The target was a bacterial GatB/YqeY domain-containing protein.

Target sequence: MKDKLKSAMKEALKAKDKVRLDTIRSLLSAIQYEEMQQNKDSLSDDAVLAVLKRELKRRKEELDFAKQSGREDLIKELELQIKAVEEFLPEQLDSNTLEKIVAEIVSSQESPSIGSVMKTLKEKYSGQYDARLASELVRKTLQ

Starting minibinder sequence: MGDEEIRRFLEQMIRLFQNALEMYRELLEDSDYDKDRVEELLEEQIQFLLKRLLEHIRRRRRRERRRRQ

This is the structural model for those sequences.
């Protein structure tokens, strides 16, 4: 993942795309910060995805605030930032799609448990869902 | 151990500075990149790393003062 971000940073630099460039630089810094906090030379791919999702969520919250304030220049900039972050994430499953997938997995397993369903989700859809939300949906479905 | 933690951190910082300088040297050698923009990126990266180094040093100094009290 870091190599993909570095390559995209070089492309954004060549294209003179300042917002995309600054966003990619910010993502690399967030990853480096997390590596330092964990005393690691590199994060696993799952840990990198978690950092990127956190950065996306923060920007979406900032966008909601900017819309309430009517700051149109800030809104436009944040939308470009969000687009740039999403470029490095797998397609995110919305709540309805995730619920259908969970139901399909539960019905396909002979003796479904939270552990077995969550394992299948990770195998097929890694990085495409919020683990906490998925755990809640699995628990609800197994009731 | 406090000494092992500092040594590990400093070794990590050395590698991060080296990697940053290597990447920006590569970009500066390629004429397709705008030199001013490459220098701005380098400045931002150095500021980020320096900030993390200073935060670590300050955090350790606070722990040492509390341990003595």
């Amino acid at each position: 993942m870091k190599d993909k971000l570095k390559s995209a940073m070089k492309e954004a630099l060549k294209a003179k795309d300042k917002v995309r460039l600054d966003t990619i630089r910010s993502l690399l810094s967030a990853i480096q910060y997390e590596e330092m906090q964990q005393n690691k030379d590199s994060l696993s791919d799952d840990a990198v995805l978690a950092v990127l999702k956190r950065e996306l969520k923060r920007r979406k919250e900032e966008l909601d605030f900017a819309k309430q304030s009517g700051r149109e220049d800030l809104i436009k900039e944040l939308e470009l930032q969000i687009k740039a972050v999403e470029e490095f994430l797998p397609e995110q499953l919305d709540s309805n799609t995730l619920e259908k997938i969970v139901a399909e997995i539960v019905s396909s397993q002979e003796s479904p448990s939270i552990g077995s369903v969550m394992k299948t989700l990770k195998e097929k859809y890694s990085g495409q869902y919020d683990a906490r939300l998925a755990s809640e949906l699995v628990r609800k479905t197994l009731q | 151990m406090g000494d092992e933690e500092i040594r590990r951190f400093l070794e990590q910082m050395i590698r991060l500075f080296q990697n940053a300088l290597e990447m920006y040297r590569e970009l500066l050698e390629d004429s397709d990149y705008d030199k001013d923009r490459v220098e701005e990126l380098l400045e931002e990266q150095i500021q980020f790393l320096l900030k993390r180094l200073l935060e670590h040093i300050r955090r350790r100094r606070r722990r040492e003062r509390r341990r003595r009290q």

Every structure and every effect on binding described here came from a prediction model, so they are presumably reasonable estimates, but none was measured.

The first mutant swapped L to M at position 41, in the binder's second helix, where the leucine had packed against the target's L13 and L21. The model judged it less likely to bind than the starting design, which remained the parent. No reliable pose emerged. Methionine is also hydrophobic, so its different shape or greater flexibility may have been the cost.

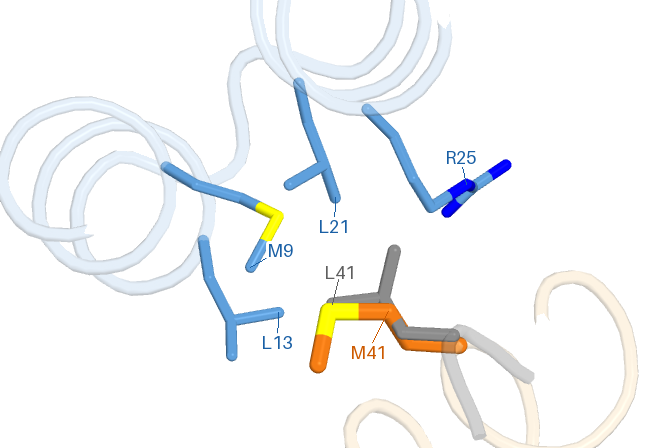
L to M at position 41 beside target M9, L13, L21 and R25, with the old side chain gray, the new one orange and the target's residues blue. Here and below, any dashes link polar atoms that lie close in one sampled model; the text goes by what most predictions agree on, which may be fewer bonds.

Four swaps came together next: M to L at position 13, M to E at 23, R to D at 37 and H to R at 56. Binder M13 had grazed target M36, M23 had lain against K6 and M9, R37 had rested on target L13, and H56 had had no steady partner. This mutant was expected to be a stronger binder and became the parent. D37 formed a salt bridge with target K16, while the other new side chains made faint contact at most. Binder D34 and E40 also paired with K16 and K18, although Q12 lost its hydrogen bond to the target's E35 backbone and L41 left L21. Replacing a positive charge with a negative one beside these lysines plausibly helped, but no swap was tested alone.

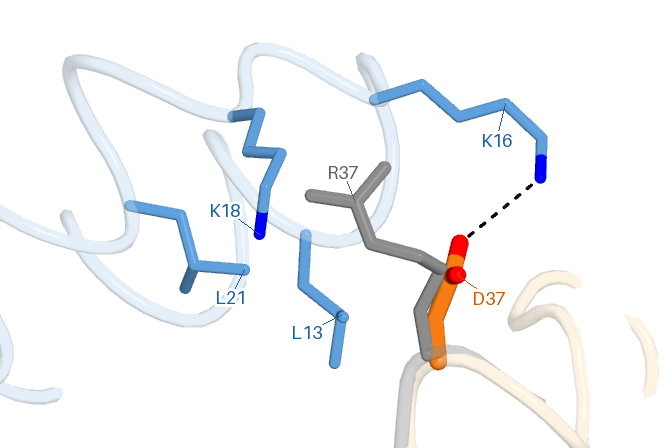
R to D at position 37, with target L13, K16, K18 and L21.

Another mutant combined E to T at position 23, D to N at 34, V to I at 38 and F to I at 48. E23 had lacked a steady contact, D34 had paired with target K16, V38 had brushed L13, and F48 had packed against the target's S29, Q32 and Y33. These swaps were predicted to destabilize the complex and were dropped. The pose was uncertain, with the lost charge at 34 and the lost ring at 48 both reasonable suspects.

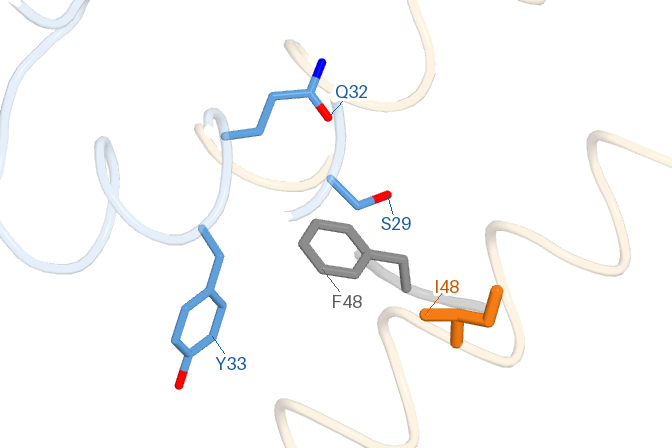
F to I at position 48, with target S29, Q32 and Y33.

Two acids in the second helix were then replaced, D to N at position 37 and E to I at 44. D37 had paired with target K16, and E44 with R25 while lying near the like-charged D22. A weaker binder was expected, and the parent stayed. The model could not place the mutant with confidence. Neither new side chain could form a salt bridge, which probably outweighed any relief from repulsion by D22.

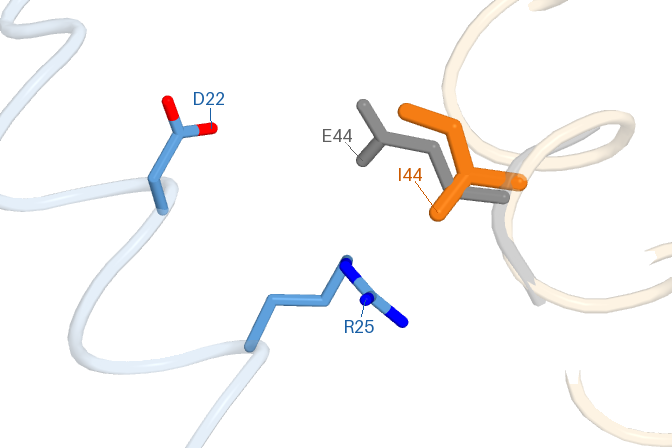
E to I at position 44, overlaid on the parent's pose, with target D22 and R25.

The following mutant carried Q to F at position 12, Y to F at 33, E to F at 55 and R to L at 56. Q12 had touched target M36 and hydrogen-bonded to the K40 backbone, and the binder's loop residue Y33 had lain across K10, L13 and K14. E55 had only grazed target Y33, as R56 had M36 and N39. Binding became far less likely, by the model, and the mutant was discarded. No dependable pose was found. Every swap removed a polar group, but their effects could not be separated.

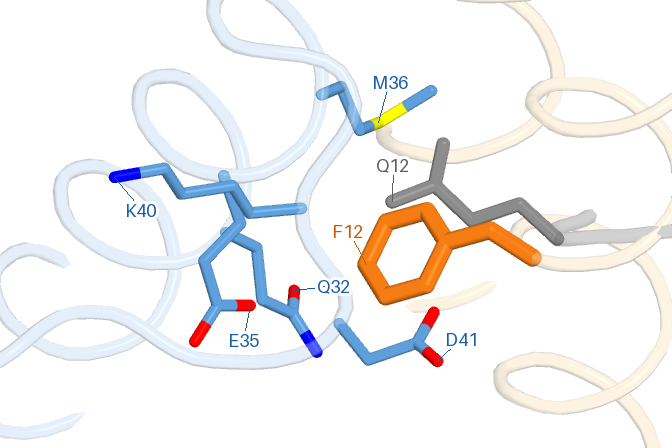
Q to F at position 12, overlaid on the parent's pose, with target Q32, E35, M36, K40 and D41.

Position 12, in the first helix, was also changed alone, from Q to V, removing the glutamine that met target M36 and the K40 backbone. Predicted binding was essentially unchanged, and the parent was kept. The valine packed against N39 and K40, and binder R15 and F48 gained packing on D41 and M36, while E40 lost its salt bridge to K18. The glutamine's hydrogen bond therefore seemed dispensable, perhaps because new packing compensated.

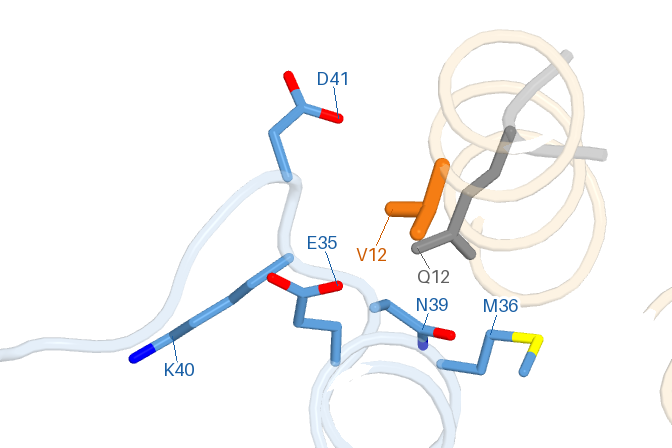
Q to V at position 12, with target E35, M36, N39, K40 and D41.

V to Y at position 38 replaced a side chain that had made only glancing contact with target L13. The swap was predicted to destabilize the complex severely and was not kept. With no credible pose, the cause remained unclear, though tyrosine may have been too bulky for the space.

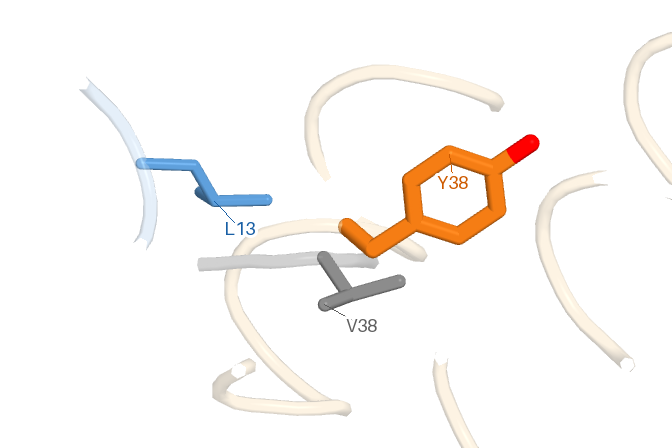
V to Y at position 38, overlaid on the parent's pose, with target L13.

R to G at position 8, D to T at 32, D to E at 34 and F to P at 48 were tried together. R8 had hydrogen-bonded to the target's N39 backbone, the loop acids D32 and D34 had paired with K14 and K16, and F48 had covered S29, Q32 and Y33. This mutant was expected to be a much weaker binder and was set aside. Its placement was unresolved. Glycine and proline both tend to disrupt helices, so damage to the fold may have compounded the loss of contacts.

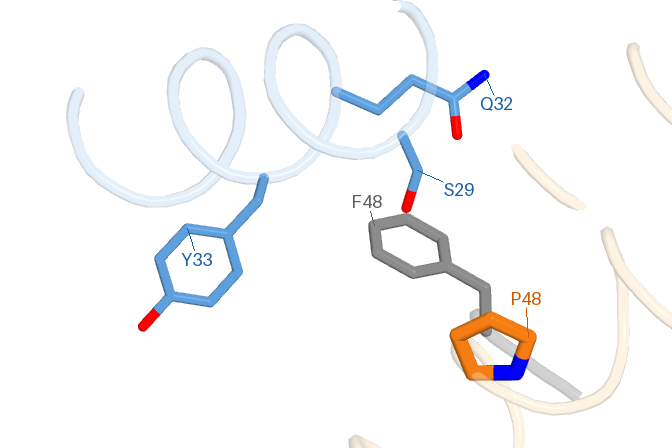
F to P at position 48, with target S29, Q32 and Y33.

A single swap, F to V at position 9, changed a first-helix residue that had packed on target M36. The model rated the mutant less likely to bind, so phenylalanine stayed. No firm pose was obtained, but valine was probably too short to cover the methionine.

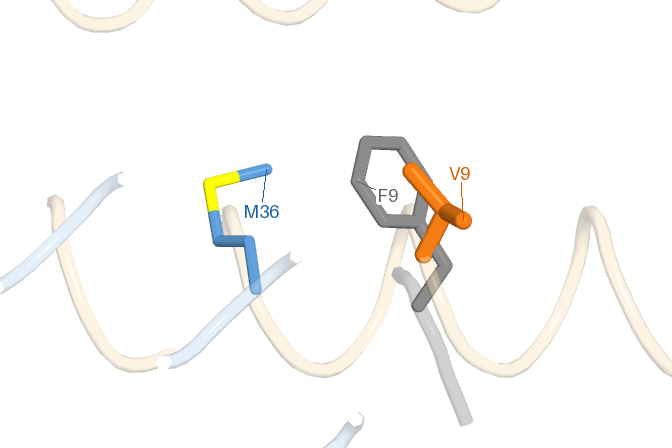
F to V at position 9, with target M36.

F to H at position 48 exchanged the ring lying against the target's S29, Q32 and Y33. On its own, this swap was predicted to destabilize the complex, and it was rejected. Although the pose was unreliable, the result suggested that a smaller, more polar ring could not stand in for phenylalanine's broad hydrophobic face.

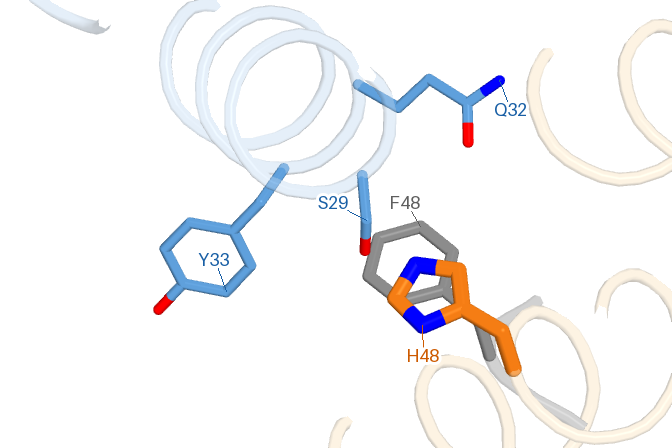
F to H at position 48, with target S29, Q32 and Y33.

The next mutant paired L to S at position 16 with F to N at 48. L16 had touched target M36, and F48 the S29, Q32 and Y33 patch. A far weaker binder was expected, leaving the parent in place. The model settled on no clear pose. Losing the ring at 48 fitted the histidine result, although the serine's share was unknown.

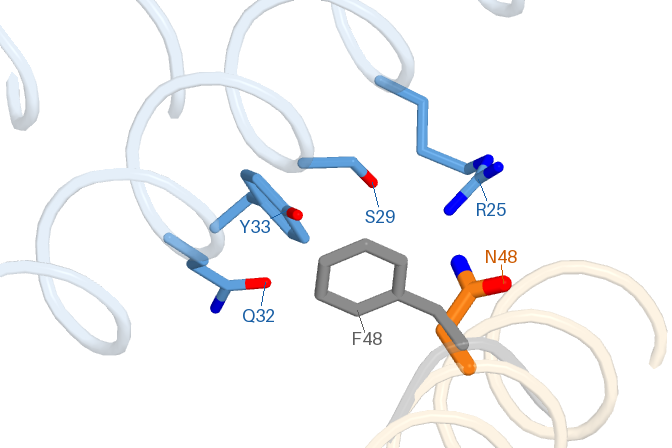
F to N at position 48, overlaid on the parent's pose, with target R25, S29, Q32 and Y33.

Q to D at position 45 replaced a second-helix glutamine that had hydrogen-bonded to target Q32. By the model, this mutant was much less likely to bind, and it went no further. It had no trustworthy pose. Aspartate is shorter and cannot donate a hydrogen bond, so it may have left an unsatisfied charge in the interface despite the nearby target R25.

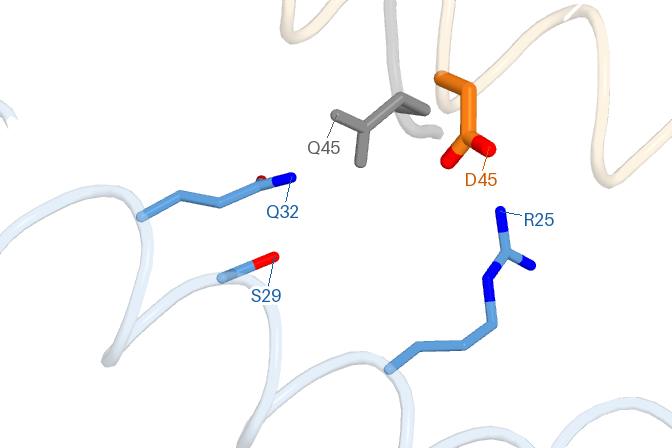
Q to D at position 45, with target R25, S29 and Q32.

Two glutamates were then introduced, R to E at position 8 and L to E at 41. R8 had bonded to the target's N39 backbone, and in this parent L41 had packed against M9 and R25. The pair was predicted to stabilize the complex, and the mutant became the parent. E8 had no steady contact, whereas E41 packed on target L13 and L21 and formed a salt bridge with R25, which binder E44 gave up. Glutamate apparently offered packing through its stem and, unlike methionine, a charge at its tip, even with target D22 close by. The swap at 8 may also have contributed.

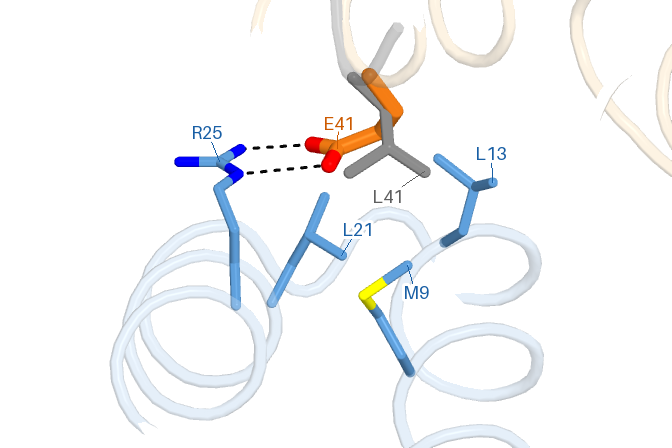
L to E at position 41, with target M9, L13, L21 and R25.

D to G at position 37 and E to S at 41 followed. D37 had paired with target K16, and E41 with R25 while resting on L13 and L21. The mutant was expected to be a much weaker binder, and both swaps were abandoned. No convincing pose remained, presumably because such small, uncharged residues could supply neither the salt bridges nor the packing.

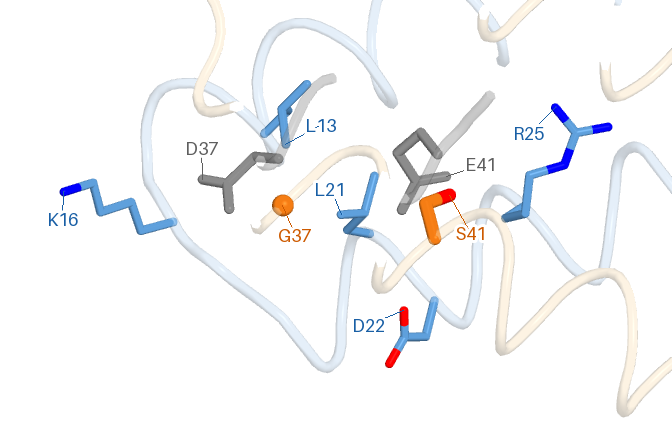
E to S at position 41 and D to G at 37, with target L13, K16, L21, D22 and R25.

L to N at position 16 put an amide where leucine had packed on target M36. This mutant was more likely to bind, by the model, and took over as parent. N16 hydrogen-bonded to target Q32, a specific polar contact that seemed worth more than the leucine's packing. The serine tried earlier might have been too short to do this, though its accompanying swap obscured the comparison.

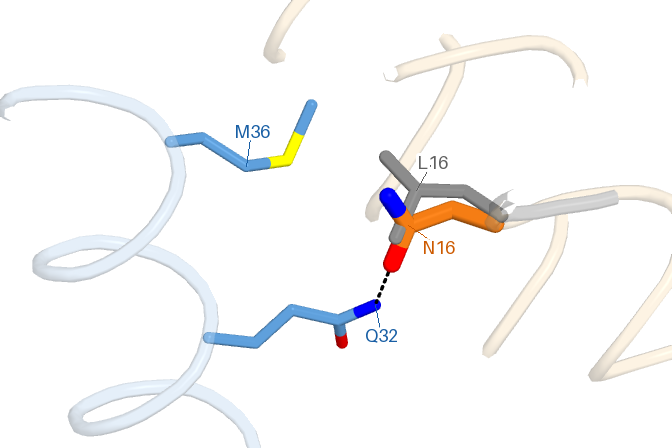
L to N at position 16, with target Q32 and M36.

A further mutant combined R to G at position 25, D to E at 32, R to I at 52 and L to K at 54. Binder R25 and L54 had had no steady target contact, D32 had paired with K14, and R52 had packed on the target's Y33 and M36. Together the swaps were predicted to stabilize the complex, and all were carried forward. E32 kept the salt bridge, I52 kept the packing, and G25 and K54 stayed clear of the target. Binder L27 gained packing on K10, and E55 a hydrogen bond to target Y33. Isoleucine may have suited this hydrophobic patch better than arginine, but its effect was not isolated.

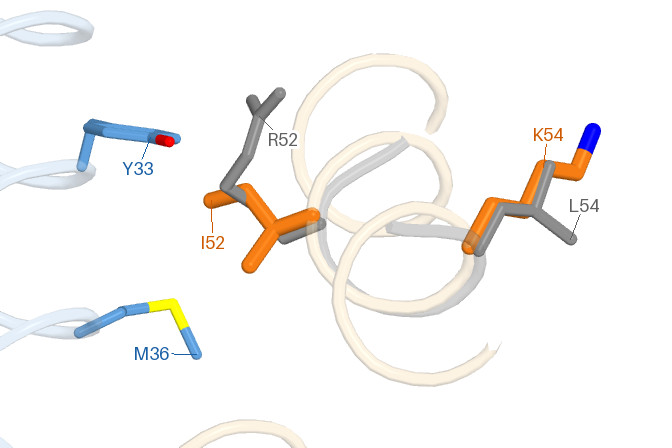
R to I at position 52 and L to K at 54, with target Y33 and M36.

E to D at position 8, F to Y at 9, D to N at 37 and F to M at 48 were then made together. E8 had grazed target N39, F9 had packed on M36, D37 had paired with K16, and F48 had covered S29, Q32 and Y33. The model made binding far less likely, so the parent stood. D8 and Y9 kept the old contacts, but N37 only brushed L13 and K16, and M48 reached S29 alone. Binder N16 lost its hydrogen bond and Q12 and L27 lost packing, while E23 gained contact with K10 and I52 with Q32. The missing charge at 37 and ring at 48 were the likeliest causes.

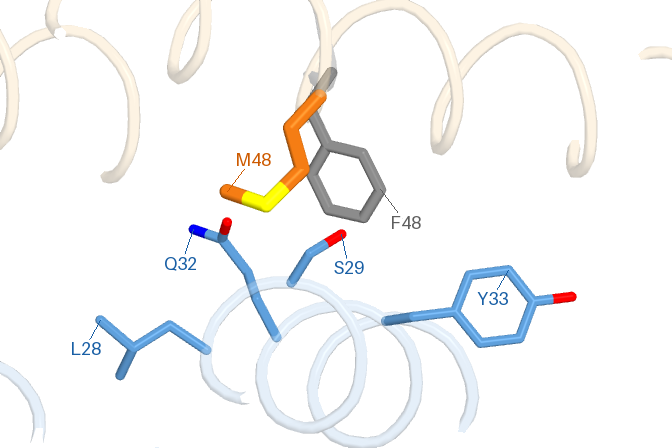
F to M at position 48, with target L28, S29, Q32 and Y33.

The best design was thus the parent that had acquired I52 and its companion swaps. It had a confidently modelled interface and was expected to be a far stronger binder than the starting design.

Final sequence: MGDEEIREFLEQLIRNFQNALEEYGELLEDSEYDKDDVEEELEEQIQFLLKILKERIRRRRRRERRRRQ

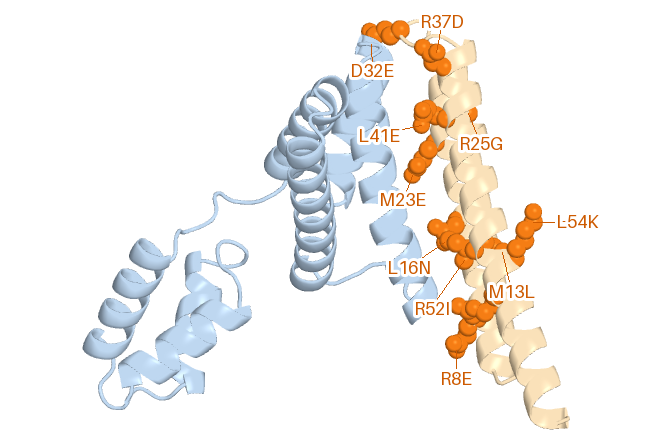
The whole final complex, with the target pale blue, the binder pale orange and side chains that differ from the start as orange spheres.

For this target, the predictions favored hydrophobic packing and polar contacts along the face carrying S29, Q32, Y33 and M36. The binder did best with phenylalanine at 48 and 9, and with amides at 16 and 45 hydrogen-bonding to Q32, each supported by a single swap. Isoleucine at 52 added to this packing, and the binder's Y33 lay across target K10, L13 and K14. The predictions also favored acids facing the target's basic residues, although this evidence came from combined swaps: binder E23 met K6, E32 met K14, D34 and D37 met K16, and E41 met R25. Position 12 accepted either glutamine or valine. The changes to avoid, by the model, were replacing F48, shrinking F9, placing tyrosine at 38, methionine at 41 or aspartate at 45, and probably removing the charges that faced K16 and R25.